Tuning a nanobody against a tail terminator protein

The target is a tail terminator protein, or possibly one domain of it: MNLQSLKATLEAALAGQAEVVVGFPKSNAKAPFVAIRPLTLIEGDEGTAITGDFMTLDDQTSAYCAGASVEASYNLALLVMGACQATRVDGYVLTTSMGYSGALVEGLYESQVTIQHNRGGI

The starting binder is a 115-residue nanobody: QLQLVESGGGLVQAGGSMRLSCAASRNDDINIIGWHRQAPGKQRELVAKILLGYPFYADSVKGRFTISRDNTKNTVYLQMNSLKVEDTAVYYCAAHHPFIGEDYWGQGTQVTVSS

The two are predicted to dock like this:
């Protein structure tokens, strides 16, 4: 799935309630925002490209939802889930689940949504 | 376990209006609840869904359909206006639990739009 297509879908659904970024936020990023990236991508991991043996990994995208409070981050994650669940994006029908909610990360509260994007559904 | 029961379907003329209801057996505020439809010989498609008062619509129904939720009655409504023959389908109420990741489906209600 093209993450720019997912970004556009989230931007339309959120209607300016949060900035949507692909990858990692800037070090001075202000809540609210949503950062989307592949589930296996870890900050600083761009140079660890692995040659073709990811065939055992599911097509998954993480959405990290940052808020100034636990409730703000959680509600943003629910909006992301509402925007994505059962929605067709770039030929994929999306399914969603909450990974965690309300973690304190770098002075902001963060909730994580897992987005599955397999072409056969589920 | 969550049970969903649709009602309000039937026969209506093109240009008419109809309201579907979906009664849920529990009030679970974190469920994404909505409507899907399946016409004969076609795949089931999303029509509308609602979470925390935020509605989301398929492009084919925007401006004609309105989803709403009455938490005091554990009921989700689909108001369908300006109905077209191509809106003819079985309409299913569906819920998705964000933490469990499970889908729950009603039995469906027939909507038939005649010209």
């Amino acid at each position: 799935m093209n993450l720019q297509s997912l970004k556009a879908t989230l931007e339309a659904a959120l209607a300016g309630q949060a900035e949507v970024v692909v990858g990692f936020p800037k070090s001075n990023a202000k809540a609210p925002f949503v950062a989307i990236r592949p589930l296996t991508l870890i900050e600083g991991d761009e140079g660890t490209a692995i040659t073709g043996d990811f065939m055992t990994l599911d097509d998954q995208t993480s959405a990290y939802c940052a808020g100034a409070s636990v409730e703000a981050s959680y509600n943003l994650a629910l909006l992301v889930m509402g925007a994505c669940q059962a929605t067709r994006v770039d030929g994929y029908v999306l399914t969603t689940s909450m990974g965690y909610s309300g973690a304190l990360v770098e002075g902001l509260y963060e909730s994580q949504v897992t987005i599955q994007h397999n072409r056969g559904g589920i | 376990q969550l049970q969903l029961v649709e009602s309000g379907g039937g026969l209506v003329q093109a240009g008419g209006s109809m309201r579907l209801s979906c009664a849920a057996s529990r009030n679970d505020d974190i469920n994404i609840i909505g409507w899907h439809r399946q016409a004969p010989g076609k795949q089931r498609e999303l029509v509308a869904k609602i979470l925390l008062g935020y509605p989301f619509y398929a492009d084919s129904v925007k401006g004609r359909f309105t989803i709403s939720r009455d938490n005091t009655k554990n009921t989700v409504y689909l108001q369908m206006n300006s109905l077209k023959v191509e809106d003819t389908a079985v309409y299913y109420c569906a819920a998705h639990h964000p933490f469990i990741g499970e889908d729950y489906w009603g039995q469906g209600t027939q909507v038939t739009v005649s010209s």

The site centres on a target helix that presents Tyr74, Asn75, Leu78, Leu79, Met81, Gly82 and Ala83, a mostly nonpolar surface. Beside it, Gln85 in a loop and Thr87, Thr96 and Met98 in strands offer hydrogen-bonding partners. The nanobody's CDR2 lies along the helix, CDR1 touches near its end, and CDR3 reaches the strand carrying Met98. Residues are numbered sequentially along each chain, not by an antibody scheme.

All structures and outcomes here are computed predictions, not experimental results. Each design mutates the incumbent, the best design so far, and is compared with it.

The first design makes Tyr54→Val in CDR2 and is predicted to bind more tightly. Both side chains rest against the target's Leu79, so the contact survives the loss of the ring and hydroxyl. A compact aliphatic group may suit this leucine better, although the unchanged partner leaves the reason open. Val54 is carried forward in the new incumbent.

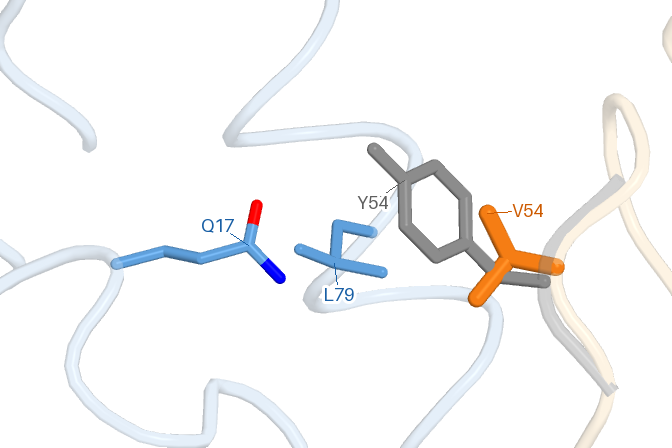
Tyr54→Val, with the old side chain in gray, the new one in orange, and target residues Gln17 and Leu79 in blue. Dashes in these pictures mark polar contacts in a single prediction; the text goes by what most predictions agree on, which may be fewer bonds.

With His96→Phe in CDR3, predicted affinity is much lower. The histidine lies against the target's Gln85 and hydrogen bonds to it and to the backbone of Thr96. Phenylalanine keeps a flat ring but has no nitrogens to make such bonds, a plausible reason why this design cannot be placed reliably on the target. His96 stays.

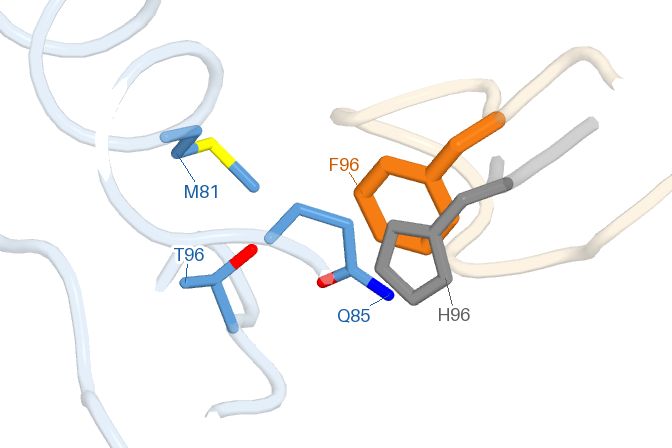
His96→Phe, shown with target residues Met81, Gln85 and Thr96.

Pro98→Ala, also in CDR3, is expected to give a weaker binder. Like proline, alanine touches the target's Met81 and makes a backbone-to-backbone hydrogen bond with Met98, and the binder's Arg44 even gains a contact with the target's Ile122. The contacts therefore do not explain the loss. Proline's ring restricts the backbone and may hold the loop in a shape ready to bind. The incumbent keeps it.

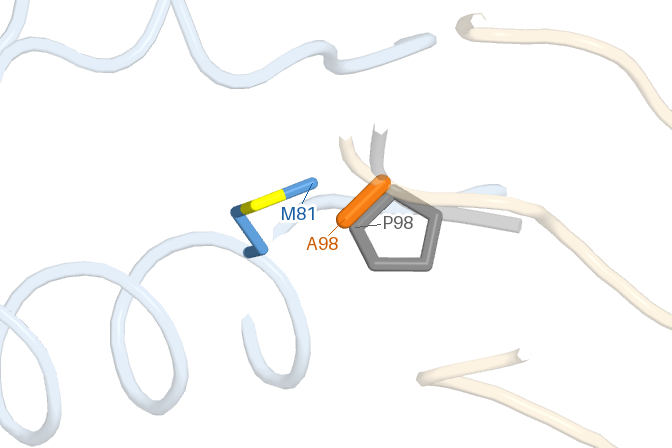
Pro98→Ala beside the target's Met81.

Next comes Leu52→His in CDR2, and predicted affinity decreases. Either residue sits against the target's Leu78, so the difference probably lies in the quality of the contact: a flat, polar imidazole is a less natural partner for a leucine than another aliphatic chain is. The mutation is dropped.

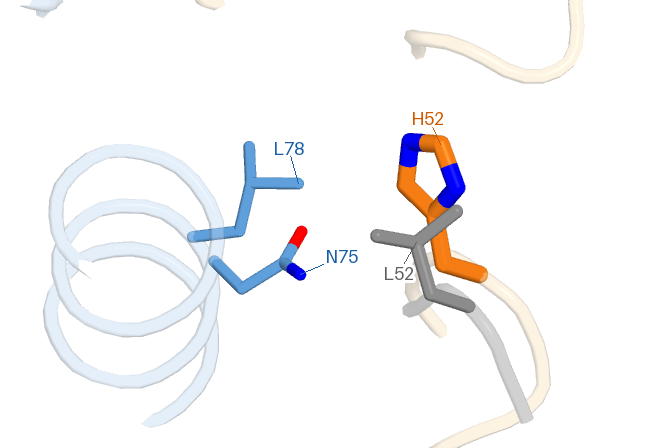
Leu52→His, with Asn75 and Leu78 of the target.

At the same position, the Leu52→Tyr design is predicted to bind much more weakly. Where leucine leans on the target's Leu78, the tyrosine variant has no dependable pose from which to read contacts. Its long, rigid ring may be hard to accommodate against the helix. Leu52 remains.

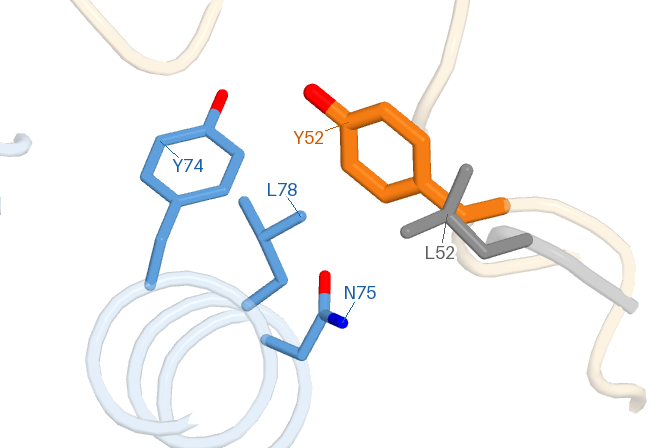
Leu52→Tyr, with Tyr74, Asn75 and Leu78 of the target.

Back in CDR3, His96→Tyr makes predicted affinity fall sharply. No reliable complex emerges to replace the one in which histidine bonds to the target's Gln85 and Thr96. Tyrosine can hydrogen bond, but its hydroxyl sits farther out than histidine's nitrogens. Taken with the phenylalanine result, this suggests that the position needs polar atoms at a particular reach, on a small ring. The incumbent stands.

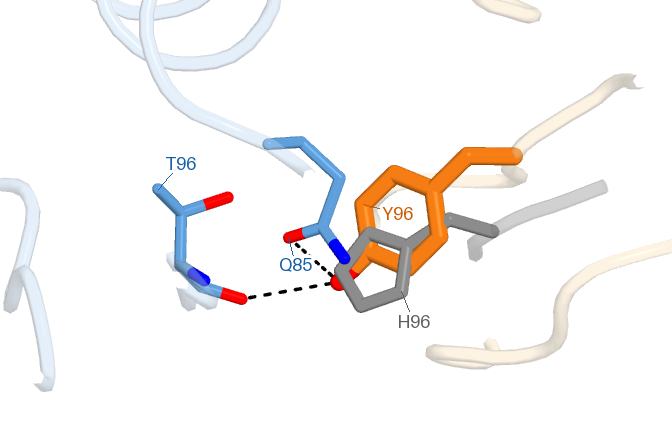
His96→Tyr near target residues Gln85 and Thr96.

The design carrying Phe56→Gly in CDR2 is expected to be a far weaker binder. In the incumbent, the ring covers the target's Leu79, Gly82 and Ala83. Small residues such as glycine and alanine leave a shallow patch on a helix where an aromatic ring can lie. Removing the side chain presumably uncovers that patch and may loosen the binder's backbone, and the modelled placement becomes uncertain. Phe56 is retained.

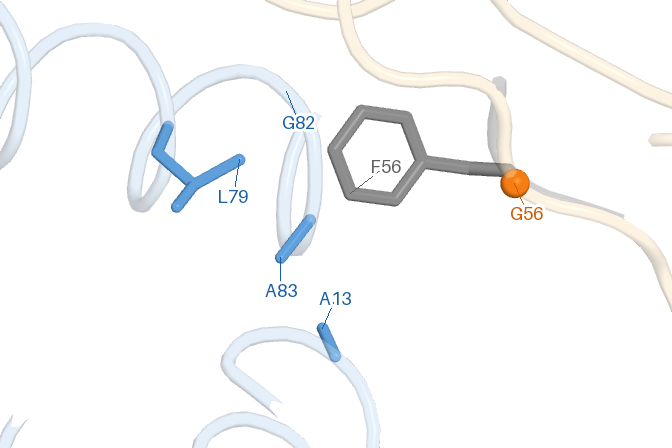
Phe56→Gly, laid onto the earlier design's pose, with target residues Ala13, Leu79, Gly82 and Ala83.

Predicted affinity is much lower after Lys49→Asn in CDR2. Lysine hydrogen bonds to the backbone of the target's Gly82 and Gln85, and also to Thr87. Its amino group thus sits at the C-terminal end of the helix, where exposed carbonyl oxygens generally welcome a positive charge. Asparagine is neutral and probably too short to reach them. The variant has no well-defined pose and is set aside.

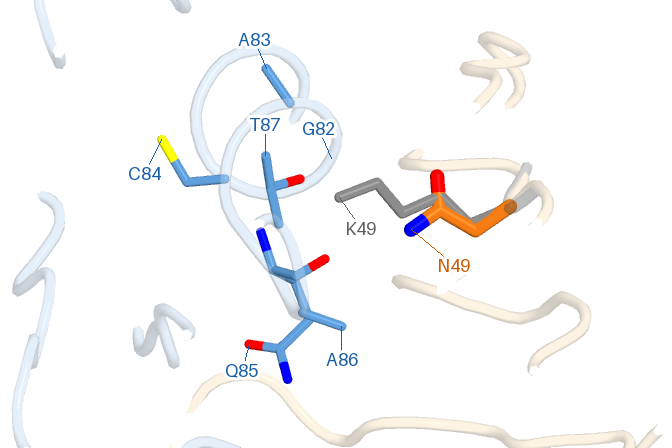
Lys49→Asn, laid onto the earlier design's pose, with target residues Gly82 through Thr87.

With Leu52→Asp, the nanobody is predicted to bind far more weakly. The mutation puts a short, charged side chain where leucine meets the target's Leu78, and no trustworthy arrangement is found for the pair. A carboxylate is costly to strip of water, and a nonpolar neighbour likely offers little in return. The incumbent is unchanged.

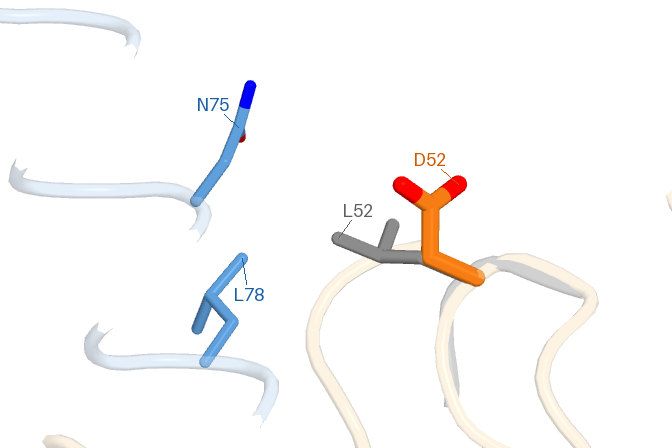
Leu52→Asp alongside the target's Asn75 and Leu78.

Phe99→Ser in CDR3 brings a large decrease in predicted affinity. Phenylalanine nestles against the target's Tyr74 and Met98, and both aromatic rings and methionine are good partners for a phenyl group. Small, polar serine probably cannot replace that buried surface, and how the variant would sit on the target is unclear. Phe99 stays.

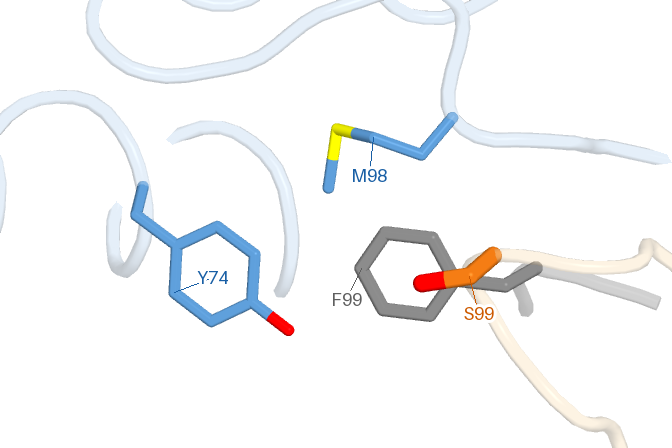
Phe99→Ser, shown with target residues Tyr74 and Met98.

Lys49→Trp is expected to make a much weaker binder. The bulky indole has no counterpart to the flexible, charged tip that bonds to the target's Gly82, Gln85 and Thr87, and the design yields no convincing pose. Since a shorter polar residue and a large aromatic one both fare badly, lysine's combination of reach, charge and hydrogen bonding appears to matter. The incumbent keeps Lys49.

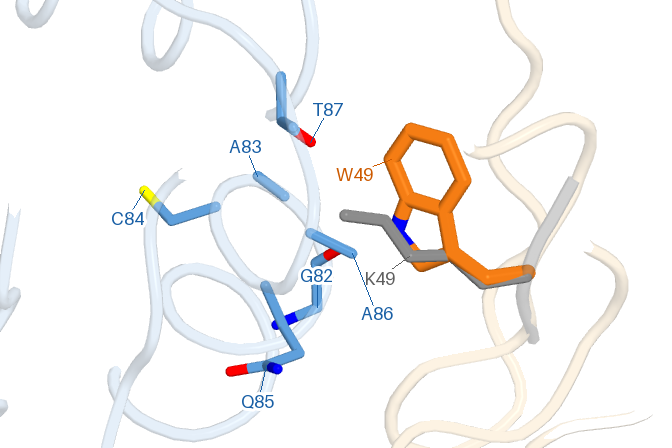
Lys49→Trp, laid onto the earlier design's pose, with target residues Gly82 through Thr87.

The design with Leu51→Val in CDR2 is predicted to bind much more tightly. Leucine touches only the target's Leu78, whereas the shorter valine meets Leu78, Leu79 and Gly82. Other binder residues gain too: Asn31 now reaches the target's Leu78, and Leu52 extends to its Asn75 and Leu79, although Ile32 loses touch with its Gln85. A smaller side chain that broadens the interface suggests that the larger one was propping the loop away from the helix. This design, carrying Val51 and Val54, becomes the incumbent.

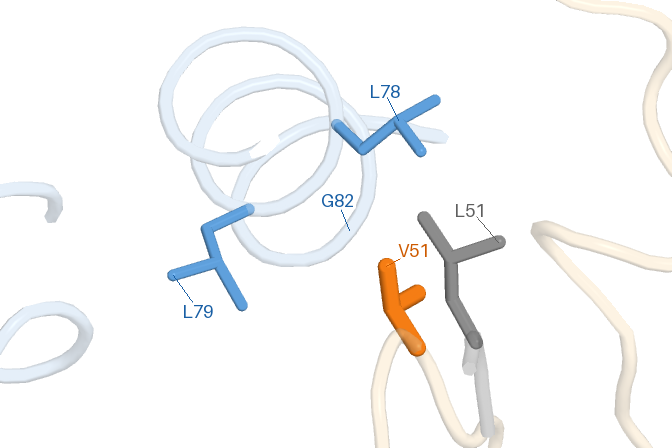
Leu51→Val, with Leu78, Leu79 and Gly82 of the target.

From there, Val51→Ile lowers predicted affinity greatly. Isoleucine meets the same target residues, Leu78, Leu79 and Gly82, so the contacts alone do not account for the drop. It shares valine's branching at the beta carbon but is as large as leucine, which points to size as the likely constraint. Val51 is kept.

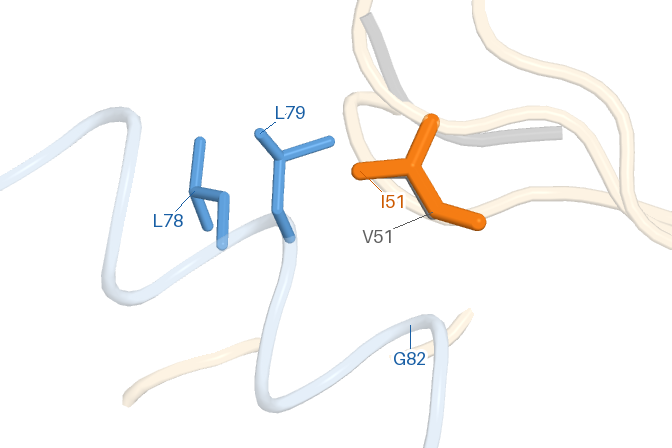
Val51→Ile, with Leu78, Leu79 and Gly82 of the target.

A far weaker binder is expected from Leu52→Thr. The incumbent's leucine spans the target's Asn75, Leu78 and Leu79, while threonine holds only Leu78. The hydrogen bond from the binder's Lys49 to the target's Thr87 also disappears. A shorter, more polar side chain seems to cover less of the helix and may shift the rest of the loop. The mutation is not carried forward.

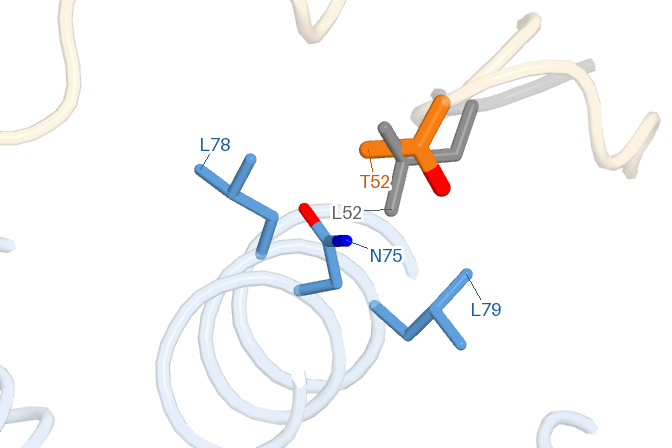
Leu52→Thr near target residues Asn75, Leu78 and Leu79.

For Leu52→Val, predicted affinity is again much lower. Valine keeps the target's Asn75 and Leu78 but misses Leu79. Elsewhere, the binder's Leu46, Lys49 and Val51 lose their contacts with the target's Ala86, Thr87 and Leu78, respectively. Nonpolar character alone is apparently not enough without leucine's length, so the same substitution has opposite effects at adjacent positions. Leu52 remains.

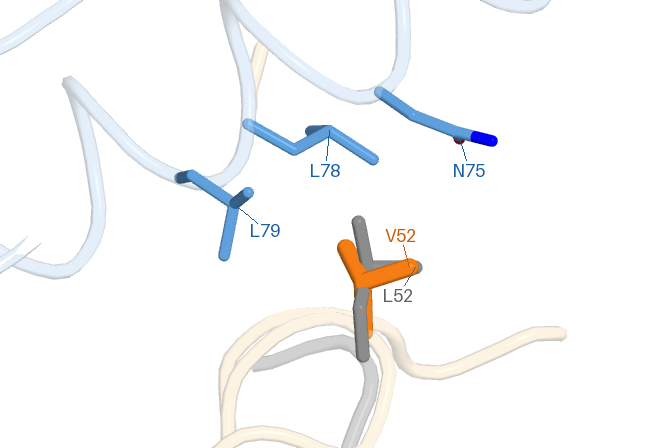
Leu52→Val near target residues Asn75, Leu78 and Leu79.

In CDR1, Ile32→Trp gives a design predicted to bind much more weakly. Isoleucine lies against the target's Leu78 and Met81, while tryptophan keeps Met81 and trades Leu78 for Gln85. Hydrogen bonds from the binder's Lys49 to the target's Thr87, and from its His96 to the target's Thr96, are lost. The large ring may push these polar pairs out of alignment. The incumbent keeps Ile32.

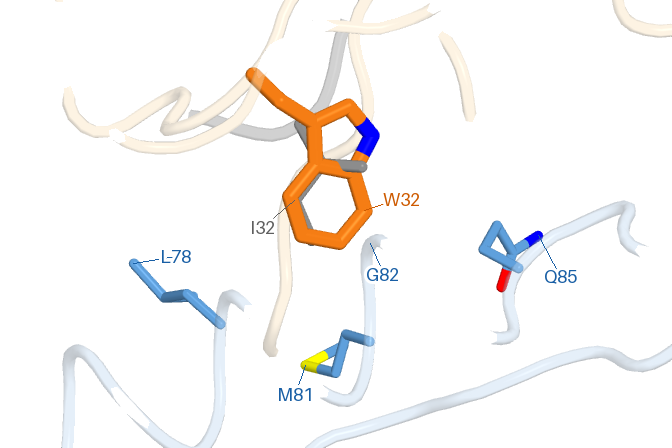
Ile32→Trp, shown with target residues Leu78, Met81, Gly82 and Gln85.

The best design overall is Leu51→Val/Tyr54→Val. Its interface is modelled with confidence, and it is predicted to bind much more tightly than the starting nanobody.

Its sequence is: QLQLVESGGGLVQAGGSMRLSCAASRNDDINIIGWHRQAPGKQRELVAKIVLGVPFYADSVKGRFTISRDNTKNTVYLQMNSLKVEDTAVYYCAAHHPFIGEDYWGQGTQVTVSS

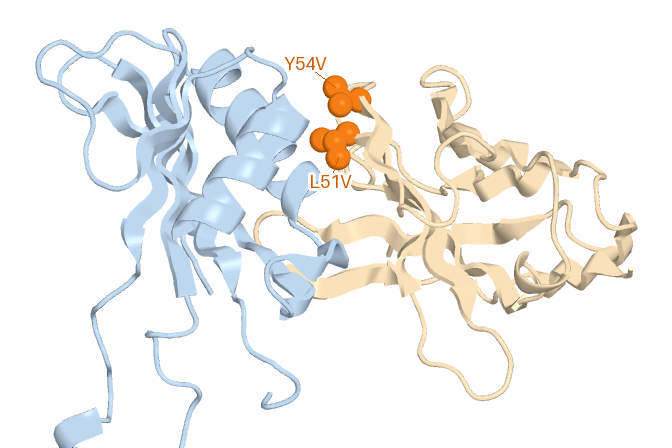
The whole final complex, with the target in pale blue, the binder in pale orange, and the binder's Val51 and Val54 side chains as orange spheres.

Against this target, the predictions favor closely fitted nonpolar side chains along the helix from Leu78 to Ala83. On the binder, that means a small valine at 51, the longer reach of leucine at 52, valine over tyrosine at 54, and isoleucine over tryptophan at 32. They favor aromatic rings at binder positions 56, over the target's Gly82 and Ala83, and 99, against its Tyr74, Met98 and Tyr100. Proline is preferred to alanine at binder position 98, where the two backbones pair. The binder's Lys49 and His96 supply the polar anchors, bonding to the end of the target helix and to its nearby Gln85, Thr87 and Thr96.

The predictions disfavor extra bulk at binder positions 32 and 51, a shorter, polar or aromatic residue at 52, removal of the rings at 56 and 99, and replacements at 49 or 96 that cannot reproduce the hydrogen bonds.